# Nanobody substitutions against a DUF3194 domain-containing protein

Target, a DUF3194 domain-containing protein from Methanobacteriales: MKNKLKNLTQEDLNQISDFISSSAQNFISQKVSQKEINDLDIKVELSYDEKLEVDITIDLSLDDLSSASPDIVDEAIEHSFEVLEPFLDLNFRT

Starting nanobody (VHH), numbered sequentially along the chain: QVQLVESGGGLVQAGGSLRLSCAASGSIDGAIMLGWYRQAPGKQRELVAAIISGGRTYYADSVKGRFTLSRDNAKNTVYLQMNSLKPEDTAVYYCNVLMEEPYWGQGTQVTVSS

Predicted structure:
């Protein structure tokens, strides 16, 4: 049984947001070269009222000649949630 | 599986510098995150600096611009360069590697005197 989250401060929420954003960016960067990326915007919205709610939005614009998978954004989001859990367990549970 | 050994701590005057090293014995290729935490007496452990898989680096706001995290893959070692040290940086510093589970070093004391 997992321990519950500690009481999160705004600084804690910023750290969590930065971790998620970096995880998504790292995932995309492993699969798509920087030359293929026209624009990448990762928005992480957190709300904490009794529980932590996470919303990840990724807008990725690729060069027309890119052969990257069309699923890469969904996969990056999924990856970010997968790595978030051990990160929370290490840093933010009682 | 993985053992981590920190070194480089000690006593230093405010404004001074120290370089912490963390040598890993064993593969850390699958690490989700690796870096440094610190814990001062009576306080909770806090994340100081970390490298996420793929090379992005986090820094706590209190250390940005003063601390630099780096990695030497050939030596399987992670470094924390600490400049412009303040008494508030006094703590035990722990190396951490996060795989499916966390691995910790024994800690190295950093004491910054006024």
């Amino acid at each position: 049984m997992k321990n519950k989250l500690k009481n999160l401060t705004q600084e804690d929420l910023n750290q969590i947001s930065d971790f998620i954003s970096s995880s998504a960016q790292n995932f995309i960067s492993q699969k798509v070269s920087q030359k293929e990326i026209n624009d990448l915007d990762i928005k992480v919205e957190l709300s904490y009222d009794e529980k932590l709610e996470v919303d990840i939005t990724i807008d990725l614009s690729l060069d027309d000649l890119s052969s990257a998978s069309p699923d890469i954004v969904d996969e990056a989001i999924e990856h970010s949630f997968e790595v978030l859990e051990p990160f929370l367990d290490l840093n933010f549970r009682t | 599986q993985v053992q981590l050994v920190e070194s480089g701590g000690g006593l230093v005057q405010a404004g001074g510098s120290l370089r912490l090293s963390c040598a890993a014995s064993g593969s850390i290729d699958g690490a989700i995150m690796l870096g440094w935490y610190r814990q001062a007496p009576g306080k909770q452990r806090e994340l100081v600096a970390a490298i996420i898989s793929g090379g992005r680096t986090y820094y706590a706001d209190s250390v940005k611009g003063r601390f630099t995290l780096s990695r030497d893959n050939a030596k399987n070692t992670v470094y924390l360069q600490m400049n412009s040290l303040k008494p508030e940086d006094t703590a035990v510093y722990y190396c951490n590697v996060l795989m499916e589970e966390p691995y910790w070093g024994q800690g190295t004391q950093v004491t910054v005197s006024s």

All structures and outcomes here came from computational prediction, and none was measured in an assay.

Mutant 1. I52A, in CDR2, was predicted to destabilize the complex relative to the starting design, which remained the parent. Ile52 had packed against the target's Phe19, and with alanine the binder could not be placed confidently. A methyl group was probably too short to cover the aromatic ring.

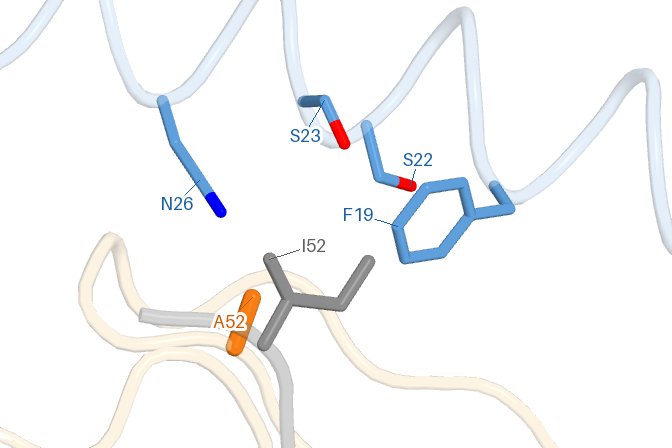
I52A overlaid on the parent's pose near target Phe19 and Ser22, with the old side chain gray, the new one orange and target residues blue. The close-ups each come from a single predicted structure, whose polar contacts are dashed; only those that persist from model to model count as bonds in the text.

Mutant 2. I52S was predicted to be damaging as well, and was dropped. The packing on target Phe19 again gave way to an uncertain binding mode. Serine is small and polar, so both results suggested a need for nonpolar bulk here.

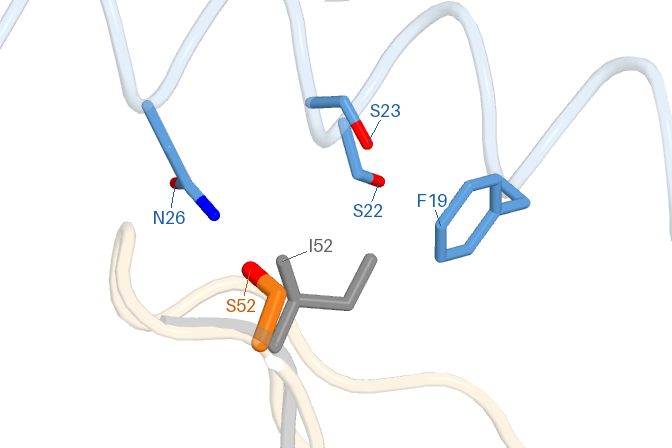
I52S overlaid on the parent's pose near target Phe19, Ser22 and Ser23.

Mutant 3. Y58H+L98N was predicted to destabilize the complex and was not kept. Tyr58 in CDR2 had only grazed the target's Asp18, whereas Leu98 in CDR3 had rested on target Pro86, Phe87 and Leu90. No reliable pose emerged. An amide would suit that hydrophobic patch poorly, but the effects of the two substitutions could not be separated.

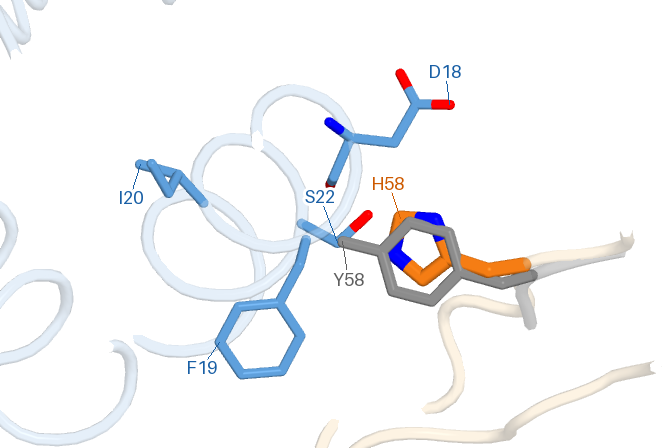
Y58H overlaid on the parent's pose near target Asp18 and Phe19.

Mutant 4. M33Q, in CDR1, was predicted to be tolerated, with no real change, so the parent stayed. Met33 had packed on the target's Phe87, while glutamine only brushed Phe87, Leu90 and Asn91. Close packing by this side chain therefore seemed dispensable.

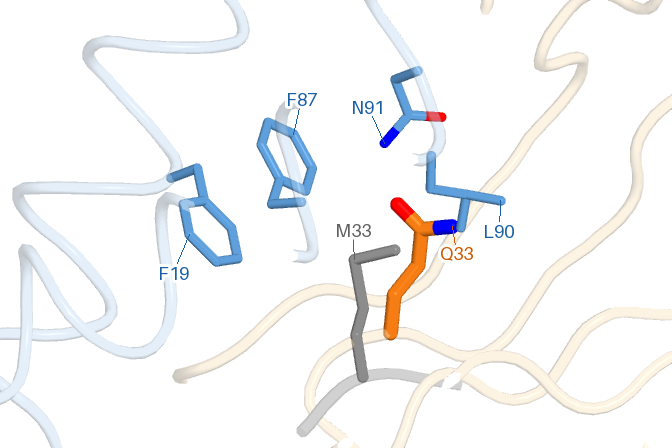
M33Q with target Phe87, Leu90 and Asn91.

Mutant 5. The prediction for N96I, in CDR3, was damaging, and it was discarded. Asn96 had made only glancing contact with the target's Leu90. Isoleucine might seem a better partner for a leucine, yet the model no longer settled on a pose. That faint original contact did not explain the loss.

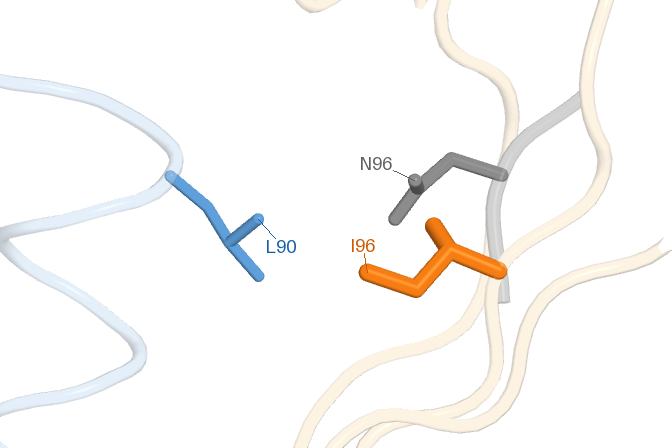
N96I beside target Leu90.

Mutant 6. I32E, in CDR1, was predicted to stabilize the complex greatly and became the parent. Like isoleucine, glutamate packed on the target's Phe19 and Val83, but it also formed hydrogen bonds with target Ser23 and His79. Its methylenes apparently preserved the nonpolar contact while its carboxylate reached polar partners beyond. The binder also shifted, bringing its Ile52 and Arg56 against target Asp18 and its Ser53 against target Asn26.

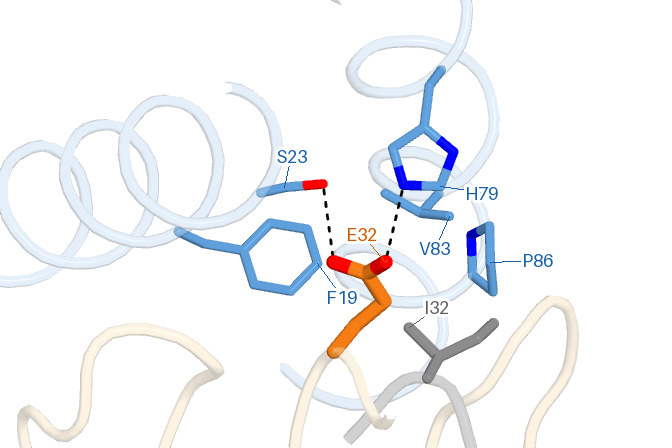
I32E with target Phe19, Ser23, His79 and Val83.

Mutant 7. I52L was predicted to be damaging relative to the new parent and was set aside. Leucine kept the packing on target Asp18 and Phe19 and added Ser22, but the binder's Asn96 lost its packing on target Leu90. With size and hydrophobicity unchanged, the different branching may have altered how the binder sat. Shape seemed to matter at position 52, along with bulk.

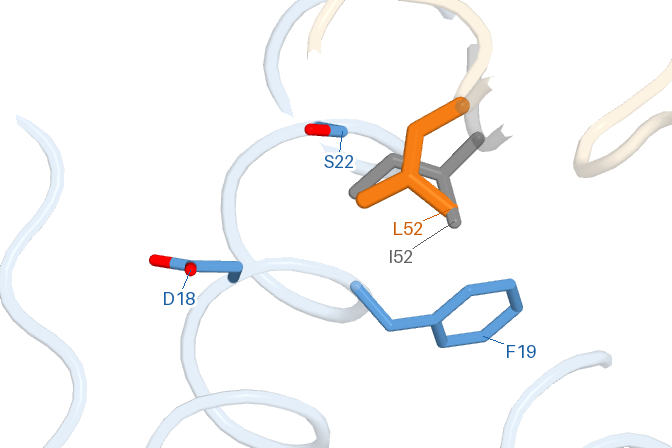
I52L with target Asp18, Phe19 and Ser22.

Mutant 8. Y58H+N96V was predicted to destabilize the complex severely, leaving the parent in place. His58 still packed on the target's Gln15 but lacked the tyrosine's hydrogen bond to target Asp18, and Val96 only skimmed target Leu90, where Asn96 had packed. The binder's Tyr37 gained packing on Leu90 and a hydrogen bond to its backbone, while Ser53 came away from target Asn26. This mutant alone could not assign the loss to either substitution.

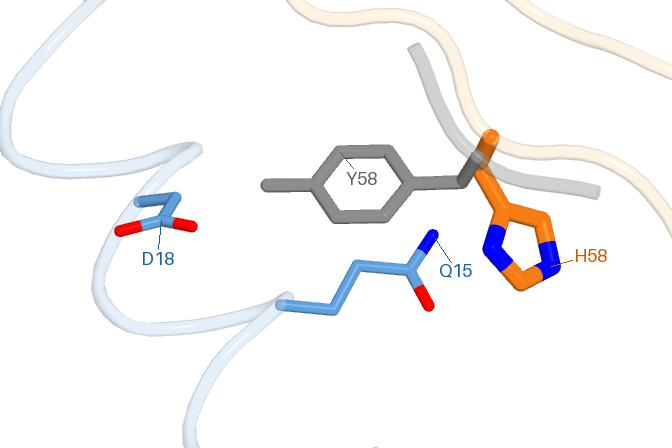
Y58H with target Gln15 and Asp18.

Mutant 9. L98M was predicted to be highly damaging and was not carried forward. In the parent, Leu98 lay against the target's Phe19, Pro86, Phe87 and Leu90, and with methionine there was no dependable pose. Hydrophobicity alone appeared insufficient, perhaps because a flexible, unbranched chain filled this patch less well than compact leucine.

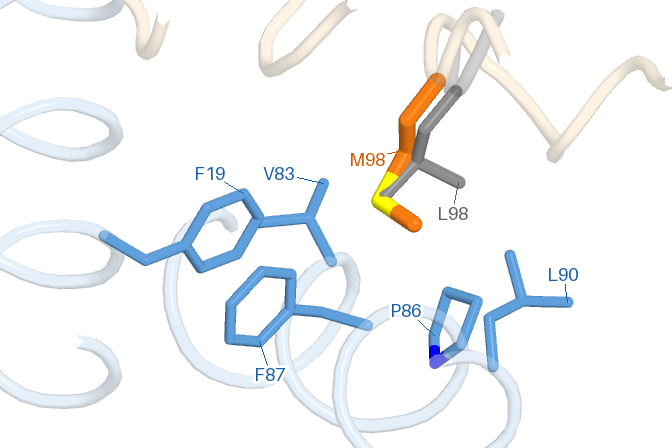
L98M with target Phe19, Val83, Pro86, Phe87 and Leu90.

Mutant 10. A large destabilization was predicted for E32Q, so glutamate stayed. Glu32 had combined packing on target Phe19 and Val83 with hydrogen bonds to Ser23 and His79, whereas the glutamine variant could not be positioned with confidence. Glutamine has nearly the same shape but is neutral and replaces an acceptor oxygen with a donor group. This pointed to a need for the carboxylate itself.

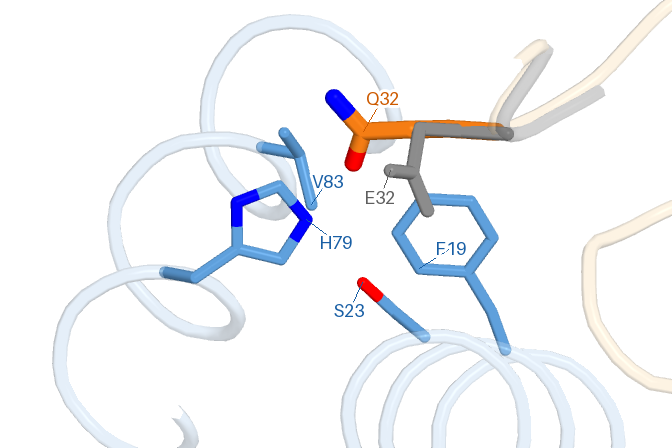
E32Q overlaid on the parent's pose near target Phe19, Ser23, His79 and Val83.

Mutant 11. N96V alone was predicted to be damaging and was dropped. Valine packed on the target's Leu90 as asparagine had, and the binder's Tyr37 gained packing there too, so the contacts did not account for the result. Together with N96I, it suggested that nonpolar, beta-branched residues suited this position poorly. The loss was smaller than in mutant 8, implying that Y58H had added to the damage there.

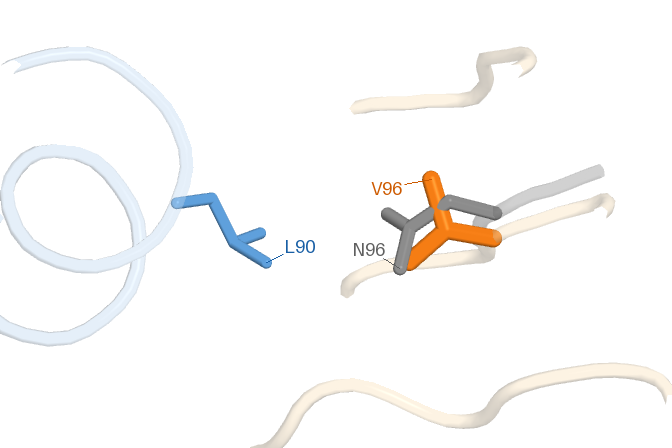
N96V beside target Leu90.

Mutant 12. L98W was predicted to destabilize the complex sharply, and the parent was unchanged. Leucine's fit against target Phe19, Pro86, Phe87 and Leu90 was replaced by an unresolved binding mode. The indole ring was probably too large, which, alongside L98M, suggested a site selective for shape.

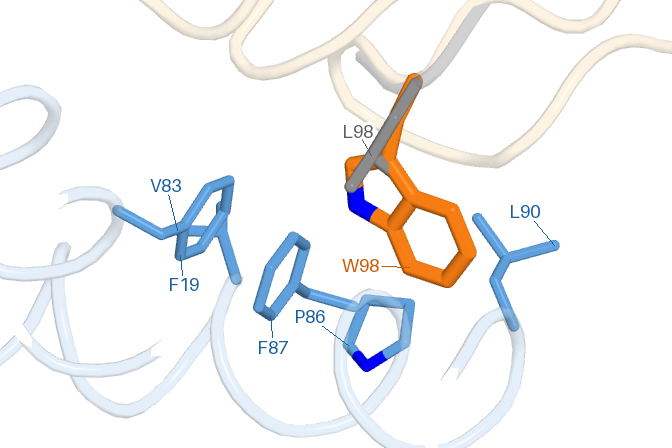
L98W overlaid on the parent's pose near target Phe19, Pro86, Phe87 and Leu90.

Mutant 13. G54S, in CDR2, was predicted to be advantageous and joined I32E in the parent. Gly54 had made no consistent contact, while Ser54 formed a hydrogen bond through its backbone to the target's Ser22. In the binder's CDR1, the Gly30 backbone and Glu32 gained hydrogen bonds to target Asn26, and Glu32 now also packed on target Ser23. Because the bond at position 54 used the main chain, serine may have helped by steadying the loop, being less flexible than glycine.

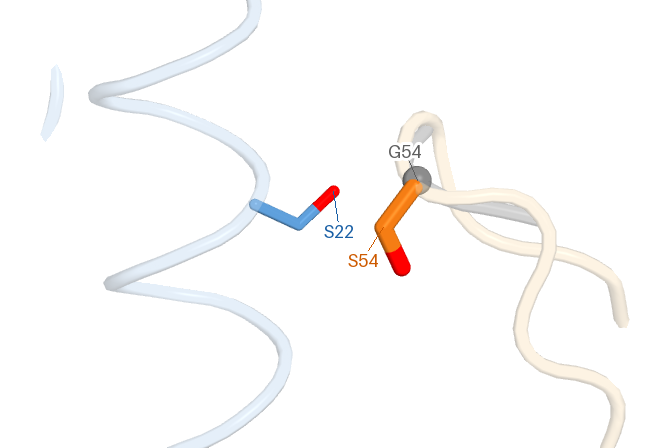
G54S beside target Ser22.

Mutant 14. R56I+Y58S, both in CDR2, was predicted to stabilize the complex, and the pair was carried forward. Ile56 retained the arginine's packing on target Asp18 without its salt bridge. Ser58 gave up the tyrosine's hydrogen bond to Asp18 and made only light contact with target Gln15, on which the ring had packed. These losses did not explain the gain, and neither substitution could be credited alone. Polar bonds to Asp18 were apparently not essential, so losing one was unlikely to be the whole explanation for mutant 8.

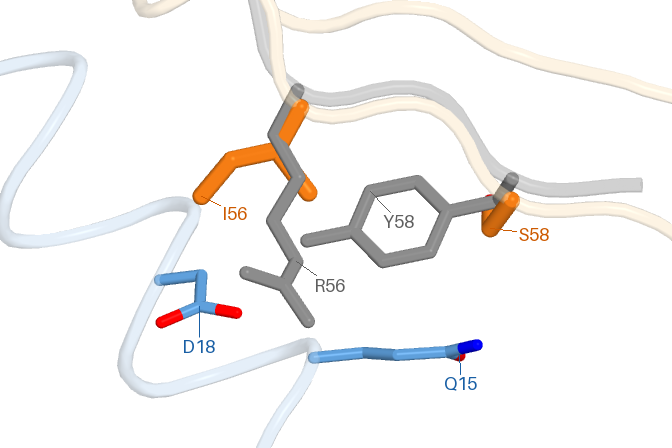
R56I+Y58S with target Gln15 and Asp18.

Mutant 15. E32I, a return to the starting residue, was predicted to be severely damaging and was not kept. Glu32 had packed on the target's Phe19, Ser23 and Val83 and hydrogen-bonded to Ser23, Asn26 and His79. Isoleucine cannot make those side-chain bonds, and no trustworthy pose remained. The CDR2 substitutions evidently could not compensate for losing the carboxylate.

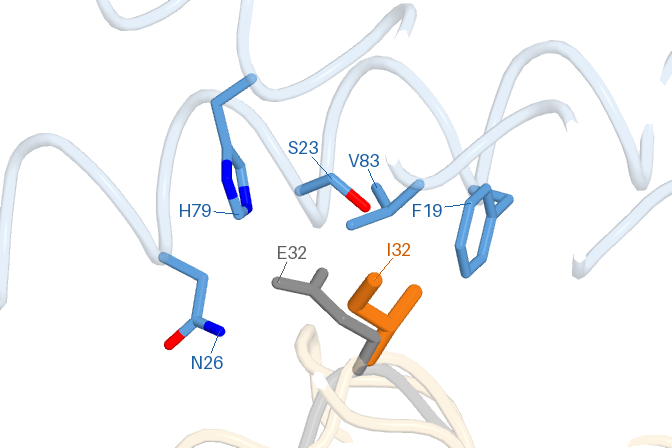
E32I overlaid on the parent's pose near target Phe19, Ser23, Asn26, His79 and Val83.

Mutant 16. For S54H the prediction was a strong destabilization, so serine was retained. Ser54 had packed on the target's Ser22 and bonded to it through the backbone, whereas histidine lay against target Gln25 instead. Hydrogen bonds were lost between the binder's Gly30 backbone and target Asn26, and between the binder's Ser53 and the Ser22 backbone, although Ser58 gained one to target Gln15. The ring was probably too bulky for the loop to stay close to the helix.

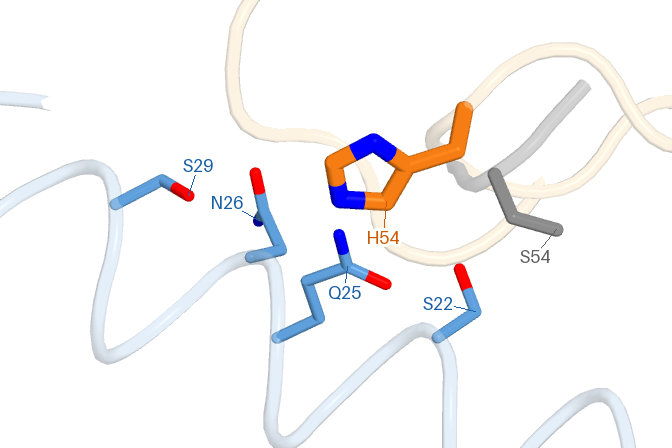
S54H with target Ser22, Gln25 and Asn26.

The best design was mutant 14, carrying I32E+G54S+R56I+Y58S. It had a confidently modelled interface and was predicted to form a far more stable complex than the starting design.

Final nanobody: QVQLVESGGGLVQAGGSLRLSCAASGSIDGAEMLGWYRQAPGKQRELVAAIISSGITSYADSVKGRFTLSRDNAKNTVYLQMNSLKPEDTAVYYCNVLMEEPYWGQGTQVTVSS

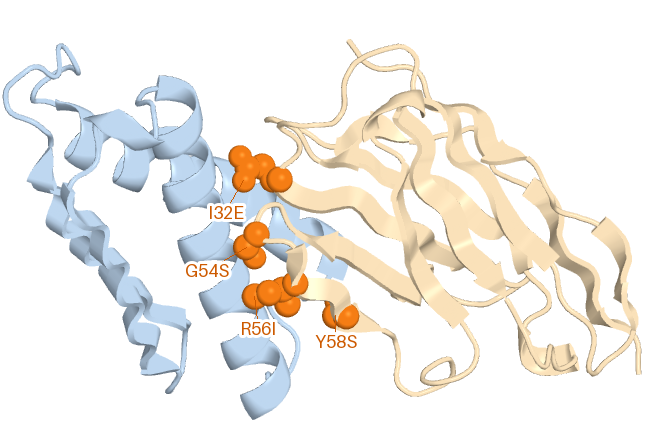
The whole final complex, with the target pale blue, the binder pale orange and the side chains that differ from the start as orange spheres.

On this largely helical face of the target, the predictions favored a binder that covered a hydrophobic patch and hydrogen-bonded to the polar residues beside it. The clearest preference was for glutamate at binder position 32, packing on target Phe19 and Val83 while bonding to Ser23, Asn26 and His79. The patch favored branched aliphatic side chains of a particular shape: Leu98 against target Phe19, Pro86, Phe87 and Leu90, and Ile52 against target Asp18, Phe19 and Ser22. The binder's Pro102 and Trp104 also covered Leu90, and its Tyr37 and Lys64 paired with target Asn91 and Glu11, though none of these was varied.

Near target Ser22, the predictions favored a small residue, serine, at binder position 54, next to the hydrogen-bonding Ser53. Ile56 and Ser58 were favored as a pair, asparagine was preferred at 96, and position 33 tolerated glutamine. They argued against glutamine or isoleucine at 32, smaller or differently branched residues at 52, methionine or tryptophan at 98, valine or isoleucine at 96, and histidine at 54 and probably at 58.